Designing a minibinder against a MarR family regulator

The target is a MarR family winged helix-turn-helix transcriptional regulator from Oscillospiraceae: MTVRQQMKELCSCLCRQDELYATLARRHGMSFHTALTLYALDQDGGCTQKQIAENWLIPKQTVNTVVKDLERRGYVSLRAGRDQKEKLVDLTPAGRAFAAPCLQEIYELEDRAVDAMGQERFREMVEANTAFTRAFAREVHGA

The starting binder has 64 residues: MDEILAKVKEFFAKNPEAKRIFLRAVNGEGDYNELFREAKRMMPPELYRAALLAAGFYWEELQE

Predicted starting complex, target first:
């Protein structure tokens, strides 16, 4: 199998994984970007809309629309950060309760998939993906 | 009066440790995703789902 074929298979797997997360979001009545925004807030705590957009590769306008909707519904609050121009977005208690069914299912299914694969193989997969990402980033930025 | 809130409050009155763990999870304390999982194991599934709904609409009342 050539490197070209292996890269195609890797990209296909990553796309299929995104589709699985989108399916889980729809199961809970959420858009993919709403679920991803809630996931980001759950993982990172208070962060700016810019950080959500950059760290999770979501368009800035999309993050703004999602955050405004969540704020209107009482699921997030905005507070001043160190920079007056950008506010930190935090989950409220209601927001955590709203996100929990979706996020808990995601985490549970991920855990079962890791169990089926085996923890050592999963760790090796993560290490290999990290190593490739670093190597590729060095080539992209060094060019 | 929402019958859901009344059922959840009745269960929490009889199960104060489940209440404590659930409220800590919703407040985002510590490893709150693990606290959600623990609360879920301590509650009938229908009451756990009801408690999540009540936290969204009746948060102040649920804490009492």
């Amino acid at each position: 199998m050539t490197v070209r074929q292996q890269m195609k298979e890797l990209c296909s797997c990553l796309c299929r994984q995104d589709e699985l997360y989108a399916t889980l979001a729809r199961r809970h009545g959420m858009s993919f970007h709403t679920a991803l925004t809630l996931y980001a807030l759950d993982q990172d705590g208070g962060c700016t809309q810019k950080q959500i957009a950059e760290n999770w590769l979501i368009p800035k306008q999309t993050v703004n629309t999602v955050v405004k909707d969540l704020e209107r519904r009482g699921y997030v609050s905005l507070r001043a950060g160190r920079d007056q121009k950008e506010k930190l977005v935090d989950l409220t208690p209601a927001g955590r309760a709203f996100a929990a069914p979706c996020l808990q299912e995601i985490y549970e299914l991920e855990d079962r998939a890791v169990d089926a694969m085996g923890q050592e193989r999963f760790r090796e997969m993560v290490e290999a993906n990290t190593a490739f990402t670093r190597a590729f980033a060095r080539e992209v930025h060094g060019a | 009066m929402d019958e859901i809130l009344a059922k959840v409050k009745e269960f929490f009155a009889k199960n104060p440790e489940a209440k404590r763990i659930f409220l800590r999870a919703v407040n985002g304390e510590g490893d709150y995703n693990e606290l959600f999982r623990e609360a879920k194991r301590m509650m009938p599934p229908e009451l756990y789902r009801a408690a999540l709904l009540a936290a969204g609409f009746y948060w102040e009342e649920l804490q009492e």

The site is mostly helical, made of target D42 and a stretch beginning around P93. Binder Y32 and N33 hydrogen bond to D42, while the backbones of binder V26 and N27 bond to target R96. Binder F36, L52 and W59 cover a largely nonpolar strip including target P93, A97, A100 and P101, and binder Y48 hydrogen bonds to target Q104. However plausible they look, all structures and binding effects here are predictions, not measurements. Every substitution is in the binder, and each mutant is compared with the working design, the best so far.

The predicted effect of E17→D/Y32→K/K40→Y/R41→E on affinity is strongly detrimental. Y32, on the binder's third helix, normally bonds to target D42 and rests against R96, but the mutant has no reliable bound structure. Lysine might suit the aspartate, yet it gives up the ring and puts a positive charge near an arginine. Binder E17 and R41 have no steady contacts to lose.

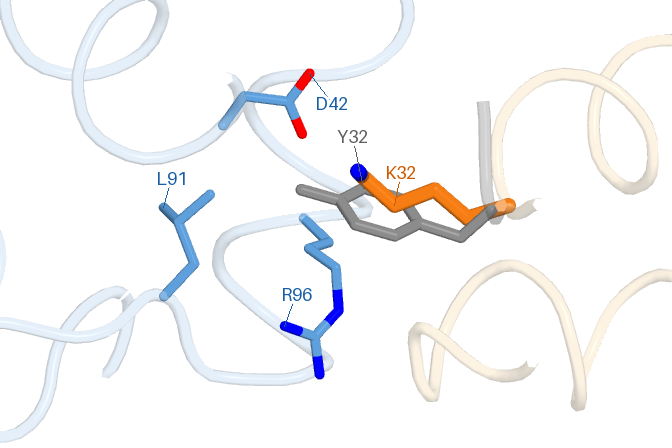
Y32→K near target D42, L91 and R96, with the old side chain gray, the new one orange and target residues blue. The close-ups each come from a single predicted structure, whose polar contacts are dashed; the description keeps to bonds found in a majority of the models.

Swapping in Y32→K/N33→D/K40→Y/R41→E is expected to leave a much weaker binder. Both hydrogen-bonding partners of target D42 change, and no convincing complex emerges. Aspartate at 33 could repel D42, while the changes at 40 and 41 remove positive charge where binder K40 grazes target Q104 and E108.

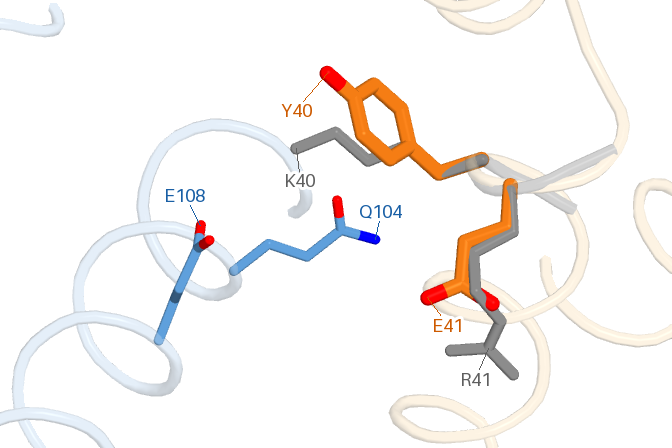
K40→Y/R41→E overlaid on the working design's pose, with target Q104 and E108.

Incorporating G28→K/N33→L/K40→R/G56→Y is predicted to reduce affinity sharply. Binder G28, in a loop, lightly touches target R96, and G56, on the fourth helix, brushes target A94 and A97. Large side chains may crowd those spots, and leucine cannot reproduce N33's hydrogen bond to target D42. With the mutant's placement uncertain, neither explanation can be checked.

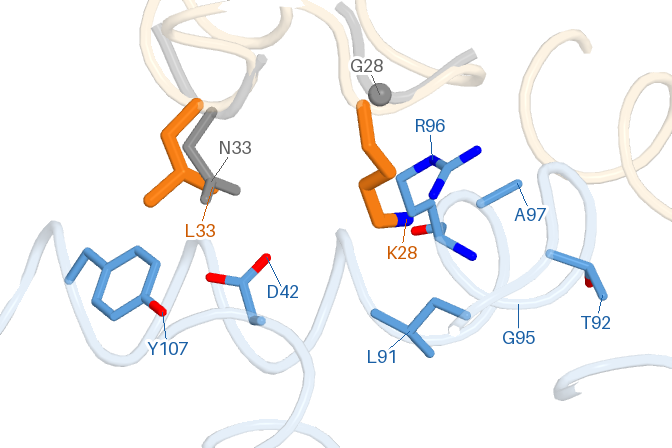
N33→L/G28→K overlaid on the working design's pose, with target residues including D42, R96 and Y107.

For Y32→E/K40→Y, the computed effect on affinity is highly unfavorable. No dependable binding mode remains. Glutamate replaces a hydrogen bond donor with a negative charge beside target D42, making repulsion a reasonable suspect, although K40→Y could contribute too.

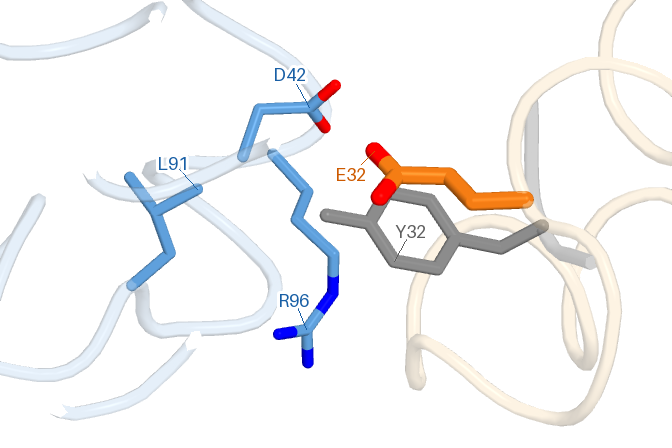
Y32→E superimposed on the working design's pose, beside target D42, L91 and R96.

Swapping in G28→K/Y32→N gives a far weaker predicted binder. Its contacts cannot be assigned with confidence. Asparagine can donate a hydrogen bond, but it lacks tyrosine's reach toward target D42 and its broad face against R96. Lysine at 28 also adds positive charge near that arginine.

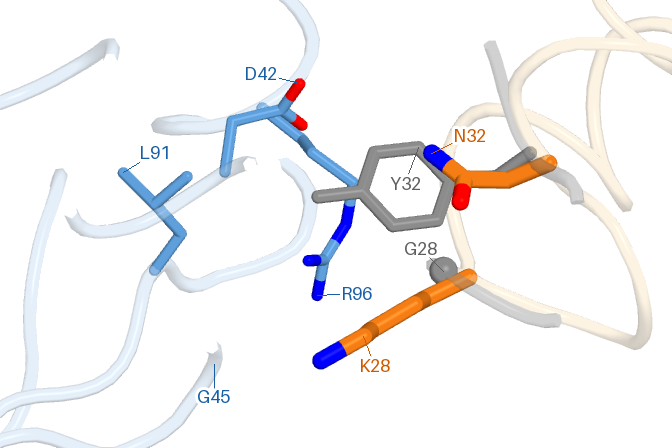
G28→K/Y32→N with target D42, G45, L91 and R96.

Incorporating V26→A/G56→A is predicted to boost affinity greatly. Where glycine only skims target A94 and A97, A56 nestles against target Y75 and F98. A methyl group suits those aromatic surfaces, and alanine generally stabilizes a helix better than glycine. On the second helix, A26 gives up valine's packing against target P93 but keeps the backbone bond to R96. Elsewhere, binder L52 gains contact with target A100, and binder N27 loses its bond to R96. The aromatic contacts are an appealing explanation, though neither substitution is tested alone. Both enter the working design.

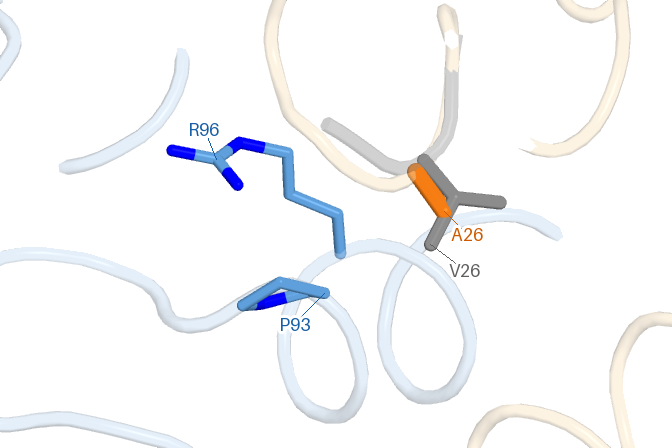
V26→A beside target P93 and R96.

From K19→R/E60→P, essentially no effect on affinity is expected. These positions, on the binder's second and fifth helices, make no lasting target contact before or after. That may be why even proline, usually awkward in a helix, is tolerated. The working design stays as it is.

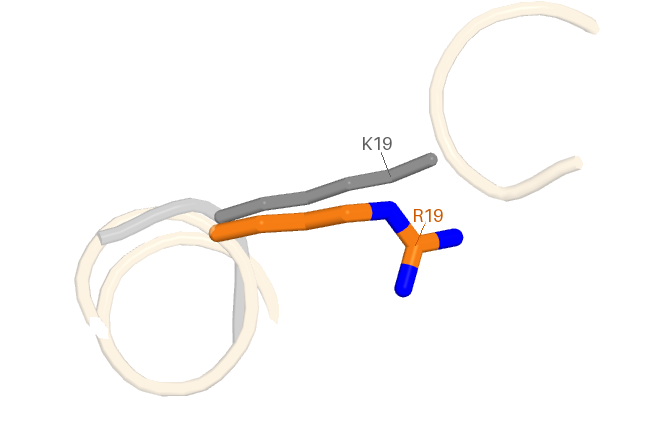
K19→R, with no target residue close enough to draw.

With N33→L/L52→I/A55→S/A56→L swapped in, modelled binding is much weaker. The mutant finds no well-defined position on the target. Leucine may be too large for A56's place against target Y75 and F98, and it cannot make N33's side-chain bond to target D42. Isoleucine also reshapes the side chain covering target A97, A100 and P101.

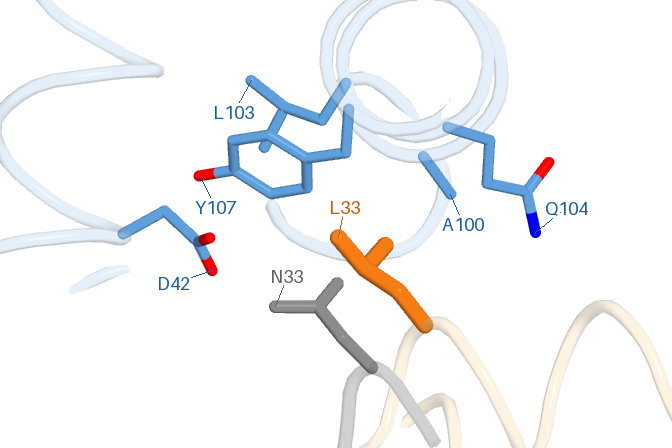
N33→L among target D42, A100, L103, Q104 and Y107.

Incorporating A26→Y/N33→D is expected to cut affinity severely. The backbone of binder A26 lies close enough to bond to target R96, so a bulky ring could force the surfaces apart. Aspartate at 33 again sets an acid near target D42. Both are inferences from the old contacts, since the new complex is unreliable.

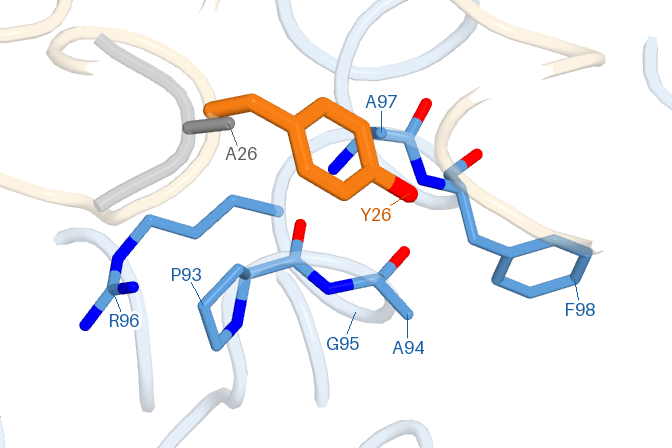
A26→Y laid onto the working design's pose, with target P93 through F98.

The modelled effect of Y32→N/A56→K on affinity is very damaging. No trustworthy interface forms. The tyrosine serving target D42 and R96 is gone, and a long, charged side chain replaces the methyl against target Y75 and F98. Either change might be enough.

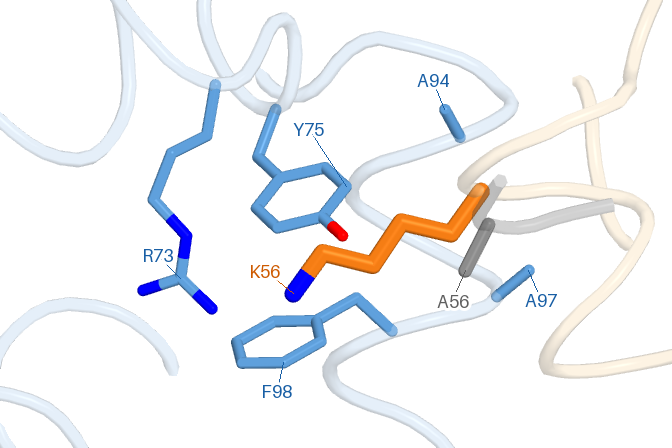
A56→K laid onto the working design's pose, near target R73, Y75, A94, A97 and F98.

Swapping in A25→S/L52→Q is predicted to weaken binding greatly. Binder A25 only grazes target R96, whereas L52 lies across target A97, A100 and P101. The longer glutamine may fit those small residues poorly, or serine may unsettle the binder's second helix. The mutant's docking is too uncertain to tell.

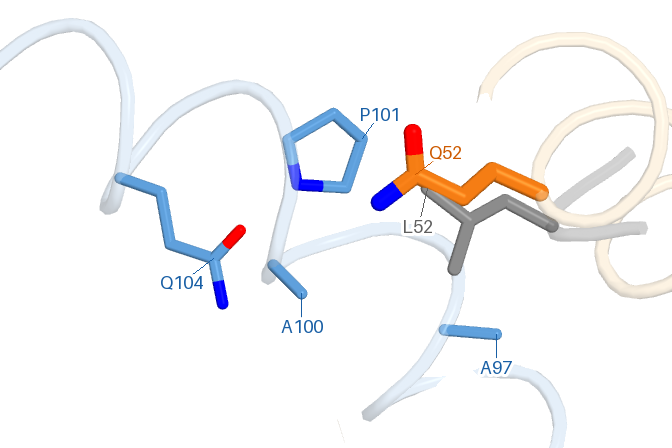
L52→Q with target A97, A100, P101 and Q104.

Incorporating F36→H/L52→E lowers computed affinity steeply. In the working design, F36 leans on target R96 and A100, sharing the latter with binder L52, while the mutant has no credible bound arrangement. Histidine offers a smaller, more polar ring, and burying glutamate's charge against alanines and proline is probably costly.

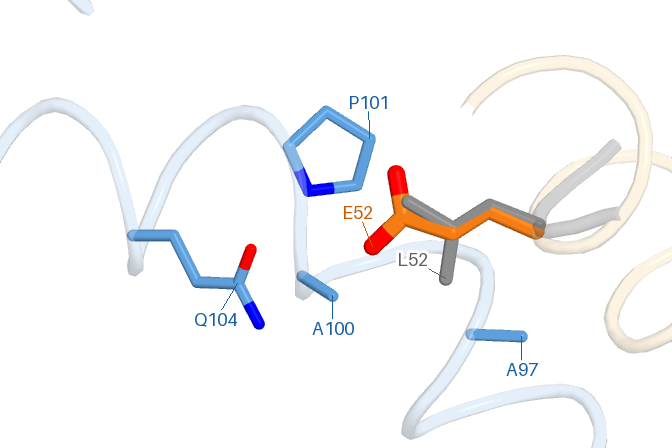
L52→E overlaid on the working design's pose, facing target A97, A100, P101 and Q104.

The expected effect of A26→Y/N27→Q on affinity is strongly negative. Binder N27 has only glancing contact with target P93 and R96, so A26's backbone bond to R96 seems the larger stake. Tyrosine at 26 again comes with an ill-defined complex, which fits the crowding idea without isolating it.

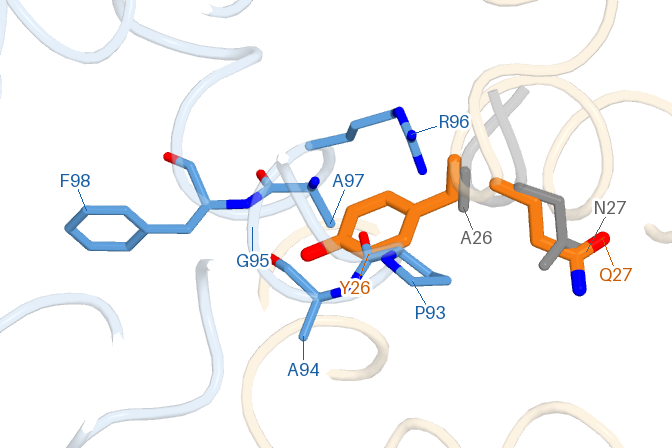
A26→Y/N27→Q superimposed on the working design's pose, alongside target P93 through F98.

Swapping in N27→Q/K40→R/A55→L/A56→S leaves a much poorer binder in the predictions. No clear pose survives. Binder A55 lightly touches target A94 and A97 and may lack room for leucine, while serine at 56 brings a hydroxyl to the contact with target Y75 and F98. Binder K40 has no steady contact in this working design.

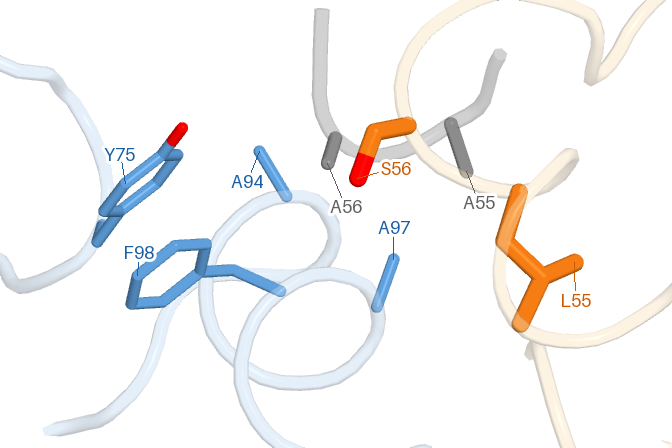
A56→S/A55→L with target Y75, A94, A97 and F98.

Incorporating K19→R/F57→L is predicted to raise affinity. Position 19 still makes no steady contact, and L57, on the fourth helix, brushes target Y75 just as phenylalanine does. Binder N27 regains its backbone bond to target R96, but contacts at the substituted positions do not explain the gain. The earlier neutral mutant containing K19→R points tentatively toward F57→L. Both are carried forward.

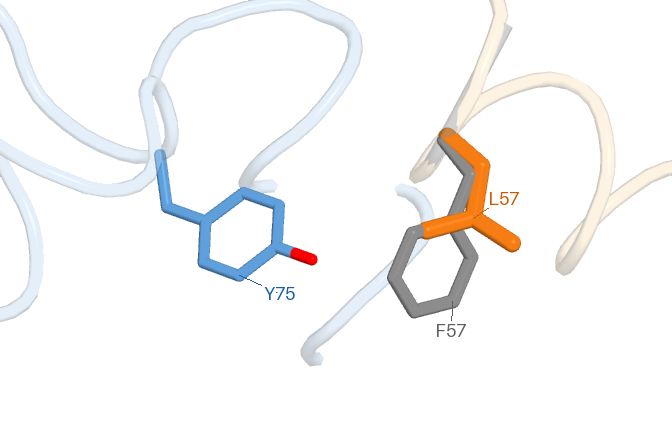
F57→L next to target Y75.

The computed effect of N33→R/Y48→W/R49→L/L52→N on affinity is beneficial. Where N33 simply hydrogen bonds to target D42, R33 forms a salt bridge with it, bonds to its backbone, and lies against both D42 and target Y107. It also makes a backbone hydrogen bond with target Q104. Arginine suits this spot because it combines positive charge with a long chain that can rest on a ring.

On the fourth helix, Y48 has only marginal contact with target Q104 by this stage, whereas the larger W48 settles against target A100 and Q104. L49 adds a nonpolar contact with target P101 where arginine has no steady partner. N52 keeps target A97 and P101 but loses A100, so leucine is not essential there. Binder F36 also picks up target Q104, and binder K40 now lies against target E108 in a salt bridge. The credit cannot be divided, and all four substitutions join the working design.

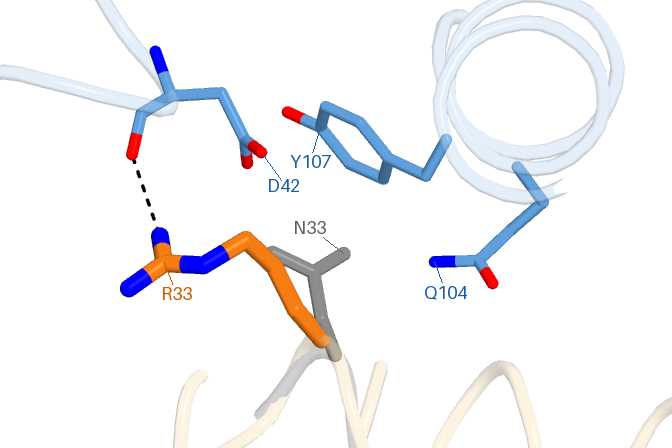
N33→R with target D42, Q104 and Y107.

Swapping in R33→Y/K40→A/N52→E/W59→I is expected to leave a far weaker binder. Its placement on the target becomes unreliable. Losing the positive partners of target D42 and E108 is a likely cause, but the mutant also puts an acid by target A97 and P101 and removes the fifth-helix tryptophan covering target P93.

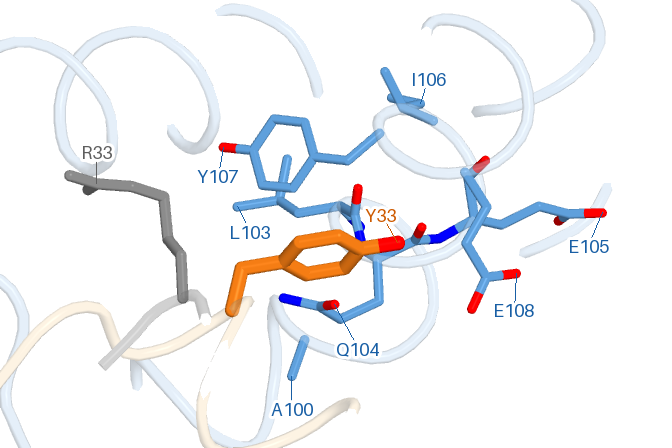
R33→Y laid onto the working design's pose, with target residues including Q104, Y107 and E108.

The best design overall carries K19→R/V26→A/N33→R/Y48→W/R49→L/L52→N/G56→A/F57→L and has a confidently modelled interface, with predicted binding far better than at the start: MDEILAKVKEFFAKNPEARRIFLRAANGEGDYRELFREAKRMMPPELWLAANLAAALYWEELQE

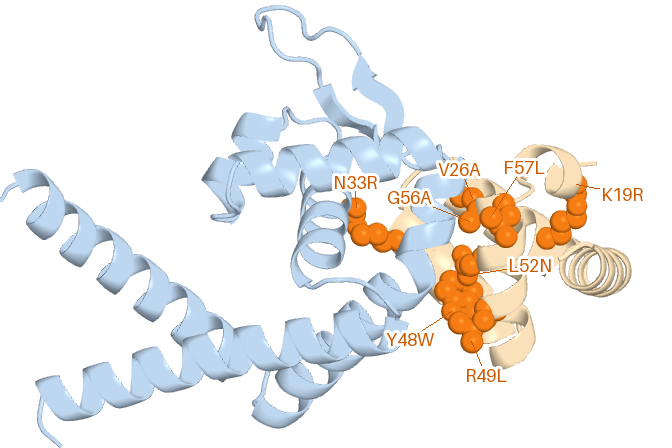
The final complex, with the target pale blue, the binder pale orange and side chains that differ from the start as orange spheres.

For this target, the predictions favor positive charges facing its acids, with binder R33 at target D42 and binder K40 at target E108. They also favor keeping tyrosine at 32, whose hydroxyl and ring serve target D42 and R96. Every mutant replacing it fares much worse, though always with other substitutions present. Along the target's P93 to Q104 stretch, they favor broad hydrophobic cover from binder F36, W48, L49 and W59, with uncharged leucine or asparagine at 52.

Where the chains approach closely, the favored side chain is alanine, both at binder 26, whose backbone joins that of N27 in holding target R96, and at 56, against target Y75 and F98. As far as combined substitutions can show, the predictions argue against bulk at binder 26, 28 and 55, large or polar residues at 56, and acids at 32, 33 and 52.